A phenylalanine in a loop, flanked by a lysine and two asparagines, marks one edge of this binding site. Beside it lie strands bearing tyrosines and aliphatic side chains, bordered by more loops with positive charges. The target is the MATH domain of the Arabidopsis thaliana MATH domain and coiled-coil domain-containing protein At3g58370, and the binder is a 65-residue helical miniprotein.

Target sequence: DNKFTWVIKNFSTLQYDKIYSDPFVIGGCKWHLLAYPKGNKFNNSLSLYLVVDDARALPCGWRRYAQFSLTIINQLTDKLSQRGEKQNWFNQRNLGSGFTSMIPLPNLHAKNAGYLVNGEVKIVVEI

Starting binder: KAFKDYSEEEQKEITERRLDLQMLRQQAADSALNVKRLAKSGSPEDLKLAAEKLAKIIEEIKKYQ

Here is the predicted structure of the unmutated complex.
């Protein structure tokens, strides 16, 4: 119960600069994931972040330490999954933490590379 | 005005701006390392292009005050 899986459907046809997962609870904290499926104008990579959800409901001065990993699953060959591990103190001024370059987009979109299968990309967060 | 006093939509926008800035700062740090590397072993043209990219990232960061 320390993992959440996000399946992003129709990934190749996404028109949005930012997409969000449904919220999930791990370790008594409510989180969501944020992806930049096209990166930004300074990179050509998928960017991915863990974000504290509904911070408005948290008491004044709250802090949360978390060690987490974010993985882009290779659905054909698990050894090729792209994993990053990070730790962060989350607070009202620092709600998100993650990776600006989880995987280069050409590598993610490559045919039969295993990251994009049936139009879907699978992401796992572990906290 | 405290973060909790903003509307839900405003809080989402503030959070997104902070993450965008965090991303830009990391990109600037990576670009600065690339400029340092190219200054040692790169062509003058490659160094110029890397320096221009870094300057553009810094200009974007300035928009966040």
């Amino acid at each position: 119960d320390n993992k959440f899986t996000w399946v992003i459907k129709n990934f190749s046809t996404l028109q949005y600069d930012k997409i969000y997962s449904d919220p999930f609870v791990i370790g008594g904290c409510k989180w969501h994931l944020l992806a930049y499926p096209k990166g930004n104008k300074f990179n050509n990579s998928l960017s991915l972040y863990l974000v504290v959800d509904d911070a408005r409901a948290l008491p004044c001065g709250w802090r949360r330490y978390a060690q987490f990993s974010l993985t882009i699953i290779n659905q054909l060959t698990d050894k090729l999954s792209q994993r990053g591990e990070k730790q962060n103190w989350f607070n009202q001024r620092n709600l998100g933490s993650g990776f600006t370059s989880m995987i280069p987009l050409p590598n993610l979109h490559a045919k039969n590379a295993g990251y994009l299968v049936n139009g879907e990309v699978k992401i796992v967060v572990e906290i | 005005k405290a973060f909790k006093d903003y509307s839900e939509e405003e809080q989402k926008e503030i959070t997104e701006r902070r993450l965008d800035l965090q991303m830009l700062r990391q990109q600037a740090a990576d670009s600065a390392l690339n400029v340092k590397r190219l200054a040692k072993s790169g062509s003058p043209e490659d160094l110029k292009l890397a320096a221009e990219k870094l300057a553009k990232i810094i200009e974007e960061i300035k928009k966040y005050q």

All structures and binding outcomes here are computed predictions, and none comes from an experiment.

At the start, the binder's first helix runs across the target's strands, while its second meets target Lys41 and Phe42. Each round mutates the incumbent, the best design so far.

Round 1 introduces p.Met23Ile, p.Gln27Glu and p.Lys56Arg. The predicted effect on affinity is beneficial. In the first helix, Ile23 rests against target Tyr36 and Tyr49, whereas methionine reached Tyr36, Asn40 and Thr100. Binder Glu27 keeps the hydrogen bond to target Asn40 and adds contact with Phe42 and Thr100. In the second helix, lysine only grazed target Phe42, but arginine lies against it and hydrogen-bonds to the Lys41 backbone. Any of these could account for the gain, and all three mutations enter the incumbent.

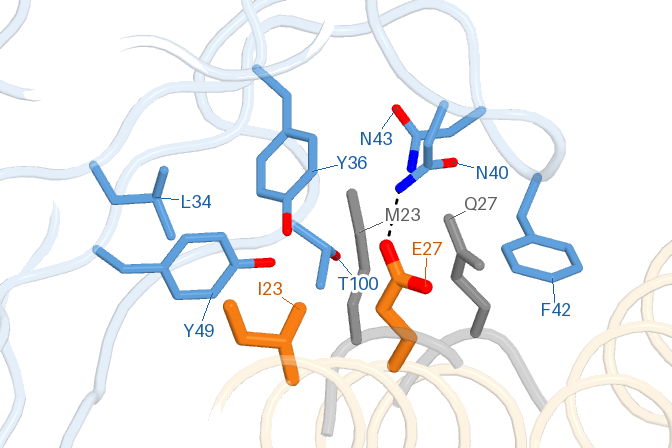
p.Met23Ile and p.Gln27Glu, with old side chains in gray, new ones in orange, and target residues including Tyr36, Asn40, Phe42 and Tyr49 in blue. Here and below, any dashes link polar atoms that lie close in one sampled model; only those that persist from model to model count as bonds in the text.

Round 2 tries p.Ile23Met, p.Arg56Lys and p.Ile57Leu. All told, the variant is predicted to bind more weakly, and it is dropped. Binder Met23 touches target Leu34, Tyr49 and Gly96 but leaves Tyr36. Binder Lys56 gives up the bond to the target Lys41 backbone, while Leu57 meets target Phe42 as isoleucine did. Either reversion is a plausible cause.

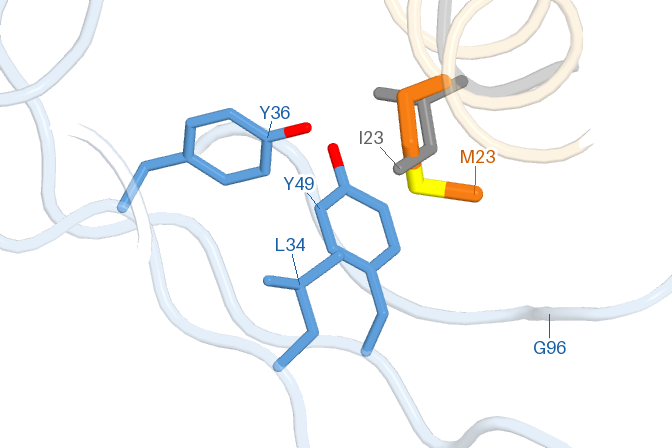
p.Ile23Met among target Leu34, Tyr36, Tyr49 and Gly96.

In round 3, with p.Asp20Gln, p.Lys53Tyr and p.Glu60Trp installed, the design is expected to be a far inferior binder. The incumbent, which stays, has salt bridges from Asp20 to target Lys18 and from Glu60 to target Lys41, and its Lys53 and Glu60 both touch target Phe42. The variant cannot be placed reliably, so its contacts are unknown. Removing two acids while adding two bulky rings may cost both charge pairing and fit.

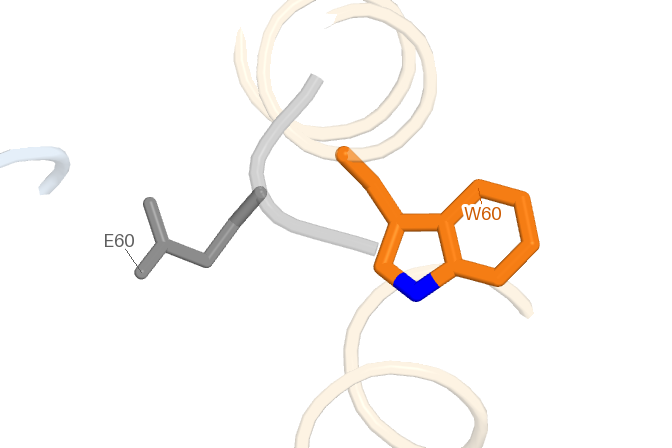
p.Glu60Trp, with the old binder superimposed on the new pose and no target residue near enough to draw.

Round 4 makes p.Gln11Lys and p.Ile57Leu. The variant is modelled as about as good a binder as the incumbent, which is retained. Binder position 11 still leans on target Arg56, and position 57 on target Phe42. Leucine seems an adequate hydrophobic partner for that ring, making it a less likely culprit in round 2.

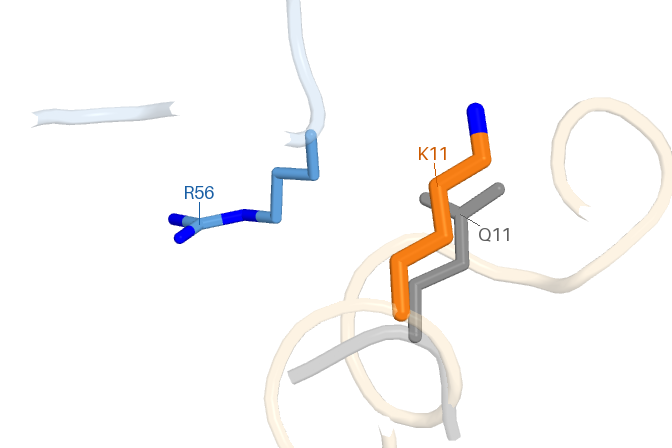
p.Gln11Lys beside target Arg56.

Round 5 pairs p.Thr15Glu with p.Lys53Asp. Together they appear to disfavor predicted binding, and neither is kept. Binder Thr15 hardly reached the target, whereas Glu15 bonds to the target Arg56 backbone and contacts Leu95. However, binder Asp53 loses the lysine's contact with target Phe42, and the salt bridge from binder Glu8 to target Arg56 disappears. These losses may outweigh the new hydrogen bond.

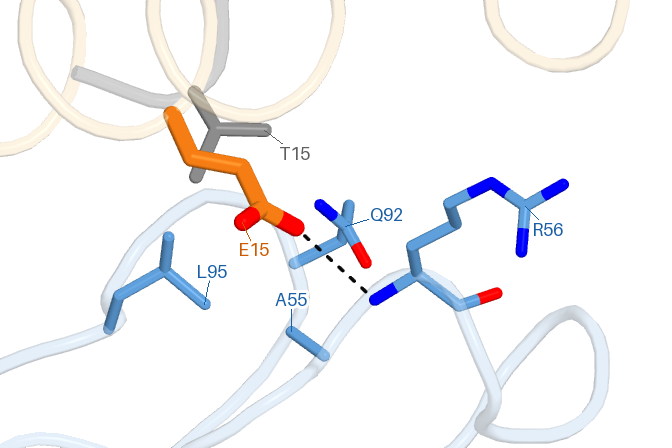
p.Thr15Glu near target Ala55, Arg56, Gln92 and Leu95.

Round 6 combines p.Leu24Val, p.Gln26Glu and p.Ile57Arg. The computed effect on affinity is strongly detrimental, so the incumbent stands. The shorter Val24 no longer reaches target Phe42, binder Glu26 settles against target Thr100, and the whole pose shifts. Binder Arg57 still touches target Phe42 and even bonds to its backbone. A reasonable inference is that the ring needs hydrophobic neighbors, and here one is shortened and another becomes charged.

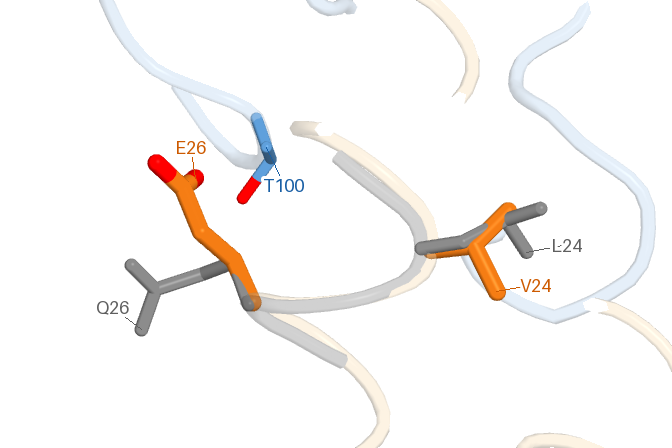
p.Gln26Glu and p.Leu24Val with target Thr100, the old binder overlaid on the new pose.

Round 7 brings p.Glu8Asp and p.Gln26Ile. Overall, the variant is predicted to bind more strongly. Binder Asp8 preserves the salt bridge to target Arg56 and adds a backbone hydrogen bond with it. Binder Gln26 only brushed target Lys86, but Ile26 sits against target Tyr49, plausibly extending the hydrophobic patch formed by binder Ile23. Their contributions cannot be separated, and both are carried forward.

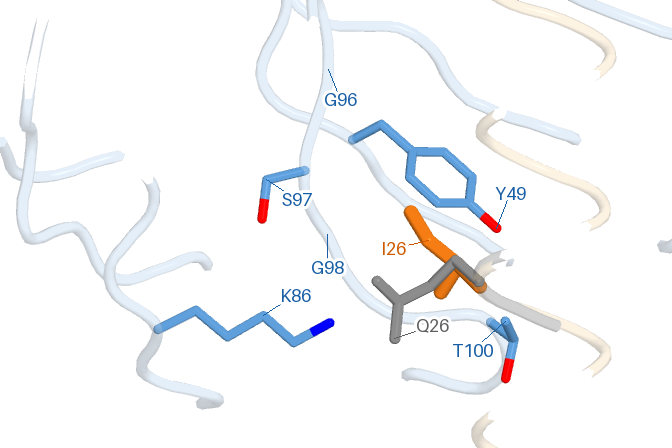
p.Gln26Ile with target Tyr49, Lys86, Gly96 to Gly98, and Thr100.

In round 8, with p.Arg56Asp and p.Ile57Lys in place, the design is expected to prove a much poorer binder, and it is discarded. Both new side chains touch target Phe42, but the bond to the target Lys41 backbone goes, as does the distant salt bridge from binder Asp8 to target Arg56. As in round 6, a charge at binder position 57 accompanies a large loss, suggesting that contact alone does not satisfy the ring.

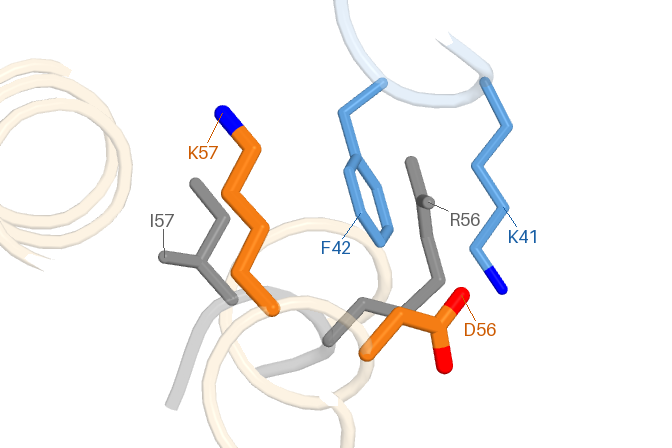
p.Arg56Asp and p.Ile57Lys beside target Lys41 and Phe42.

Round 9 tests p.Arg18Trp and p.Ile23Tyr. The variant is modelled as a far worse binder than the incumbent and is set aside. Previously, binder Arg18 lay near the like charge of target Arg93, and binder Ile23 fitted against target Tyr36 and Tyr49. No dependable pose emerges for the variant. Crowding by either large ring is possible, but there are no contacts to confirm it.

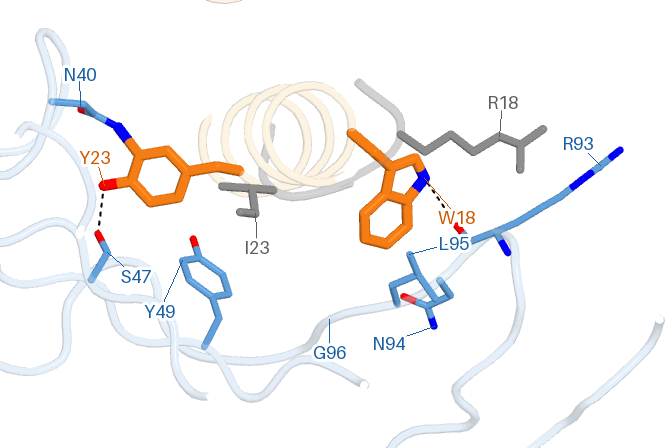
p.Ile23Tyr and p.Arg18Trp with target residues including Asn40, Tyr49, Arg93 and Leu95.

Round 10 joins p.Thr15Tyr to p.Lys53Ile. As a pair, they appear binding-neutral in the prediction, leaving the incumbent unchanged. Tyr15 covers target Ala55, Arg56 and Leu95, where threonine made little contact. Binder Ile53 stays against target Phe42 but cannot make the lysine's hydrogen bond to its backbone. Gains and losses may cancel, or both may be small.

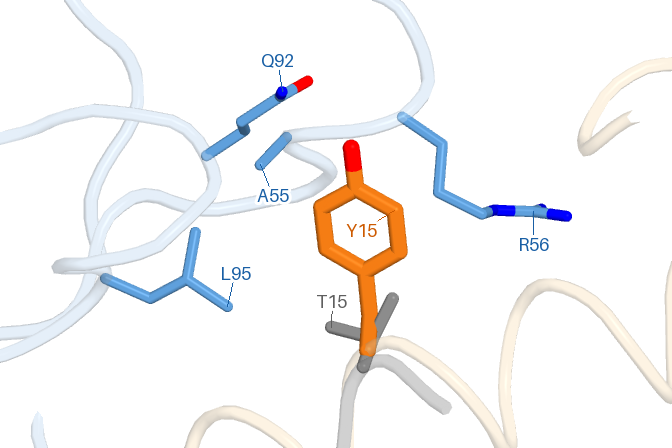
p.Thr15Tyr near target Ala55, Arg56, Gln92 and Leu95.

Round 11 introduces p.Asp20Glu and p.Ile23Met. The expected effect on affinity is detrimental, and neither is adopted. Binder Glu20 keeps the salt bridge to target Lys18, and binder Met23 retains target Tyr36 and Tyr49 while adding Leu34. These local contacts do not explain the decline, although binder Asp8 and Gln11 lose hydrogen bonds to target Arg56. The longer side chains may seat the helix differently.

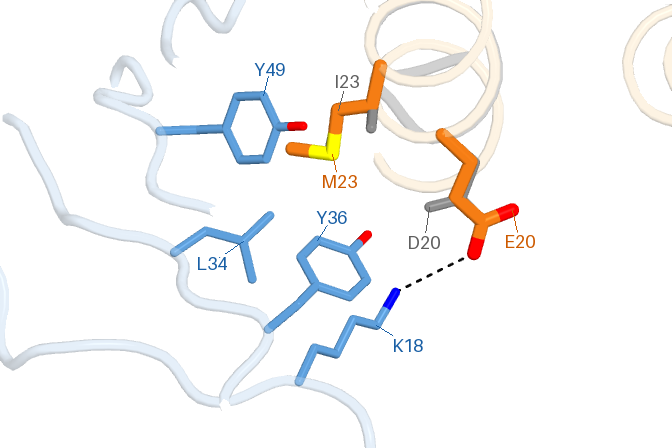
p.Ile23Met and p.Asp20Glu with target Lys18, Leu34, Tyr36 and Tyr49.

Round 12 makes p.Lys12Asp and p.Glu27Gln. On balance, the variant is predicted to bind about the same, so the incumbent remains. Binder Asp12 replaces a like-charge encounter with a salt bridge to target Arg56, yet binder Asp8 and Gln11 lose their hydrogen bonds to that residue. Gln27 holds on to target Asn40 and Thr100 but releases Asn43. A charge at binder position 27 therefore seems dispensable.

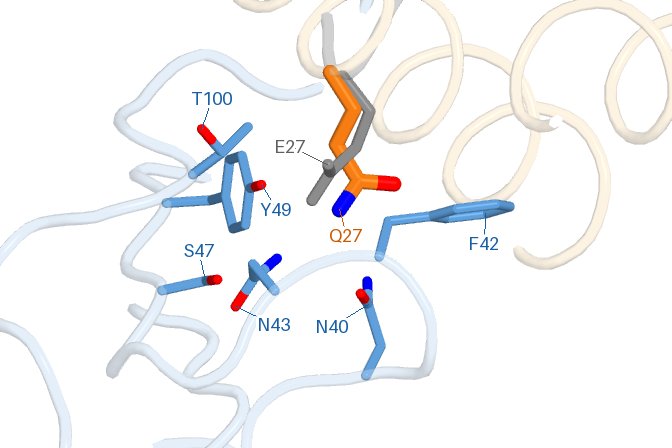
p.Glu27Gln among target residues including Asn40, Phe42, Asn43 and Thr100.

In round 13, with p.Arg18Val, p.Asp20Gln and p.Glu27Tyr installed, the design is computed to be an inferior binder and is not kept. Val18 removes a like charge near target Arg93 and contacts both it and Leu95. Binder Tyr27 spreads over the target's Phe42 loop, still bonding to Asn40. Binder Gln20 trades the salt bridge with target Lys18 for a hydrogen bond to Tyr36. That trade may be costly, though binder Asp8 also loses its bonds to target Arg56.

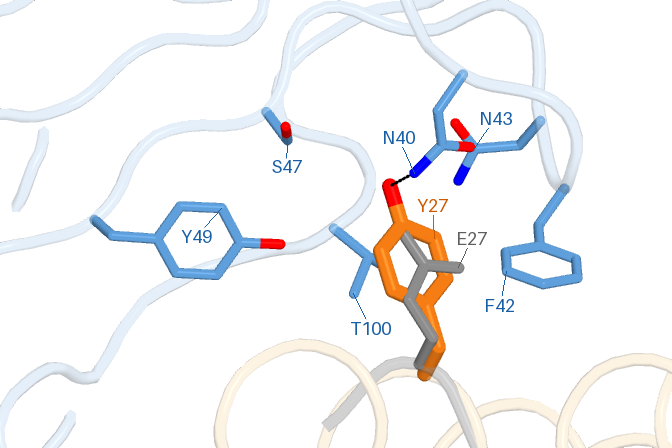
p.Glu27Tyr among target residues including Asn40, Phe42, Asn43 and Thr100.

Round 14 combines p.Val35Ile, p.Ala39Val and p.Arg56Lys. The variant is modelled as roughly equal to the incumbent, which keeps its place. Binder positions 35 and 39 make no lasting target contact before or after. Binder Lys56 lies against target Phe42 without bonding to the Lys41 backbone. That bond thus seems optional, which points toward Met23 as the liability in round 2.

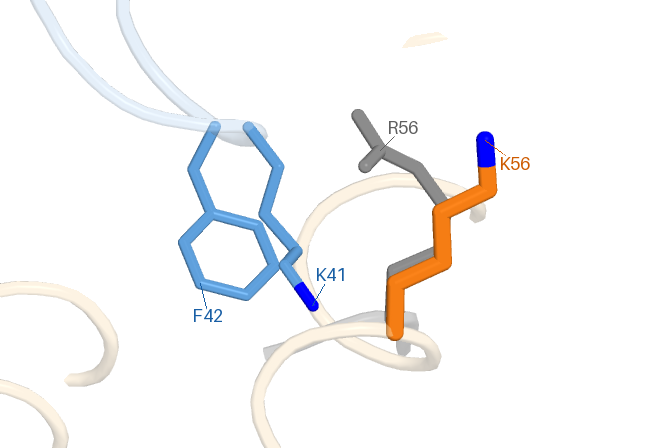
p.Arg56Lys beside target Lys41 and Phe42.

Round 15 pairs p.Arg18Leu with p.Gln22Asn. Taken together, they appear to favor predicted binding, and both enter the incumbent. Leu18 only skims target Gln92 and Arg93, but it removes a positive charge from beside that arginine. Binder Asn22 keeps the glutamine's hydrogen bonds to the target backbone at Leu95 and Gly96, and still touches Asn94 without bonding to it. Relief of repulsion is a plausible reason, although the shorter amide may contribute too.

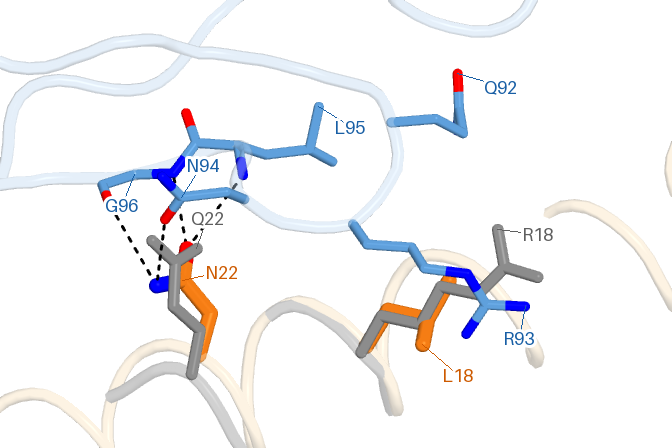
p.Gln22Asn and p.Arg18Leu along target Gln92 to Gly96.

This incumbent is the best design overall and is predicted to bind far better than the start, with a confidently modelled interface. It carries p.Glu8Asp, p.Arg18Leu, p.Gln22Asn, p.Met23Ile, p.Gln26Ile, p.Gln27Glu and p.Lys56Arg.

Final binder: KAFKDYSDEEQKEITERLLDLNILRIEAADSALNVKRLAKSGSPEDLKLAAEKLARIIEEIKKYQ

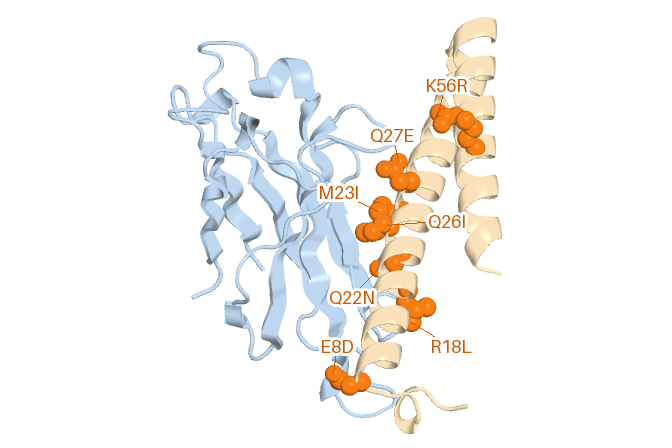
The final complex, with the target in pale blue, the binder in pale orange, and side chains that differ from the start as orange spheres.

Against this target, the predictions favor two hydrophobic patches. Binder Ile23 and Ile26 cover the target's Tyr36 and Tyr49 surface, while binder Leu24 and an isoleucine or leucine at 57 meet target Phe42. Long side chains at binder positions 53, 56 and 60 surround that ring, with arginine or lysine serving at 56.

Around these patches, the predictions favor acids facing the target's positive charges: binder Asp8 for target Arg56, binder Glu16 and Asp20 for target Lys18, and binder Glu60 for target Lys41. An amide at binder position 22 bonds to the target backbone at Leu95 and Gly96, glutamate or glutamine at 27 serves target Asn40, and an uncharged leucine at 18 suits the neighborhood of target Arg93.

The binder changes to avoid, each inferred from mutations made in combination, are a charge at 57, aspartate at 53 or 56, a shorter side chain at 24, methionine or tyrosine at 23, tryptophan at 18 or 60, and replacement of Asp20.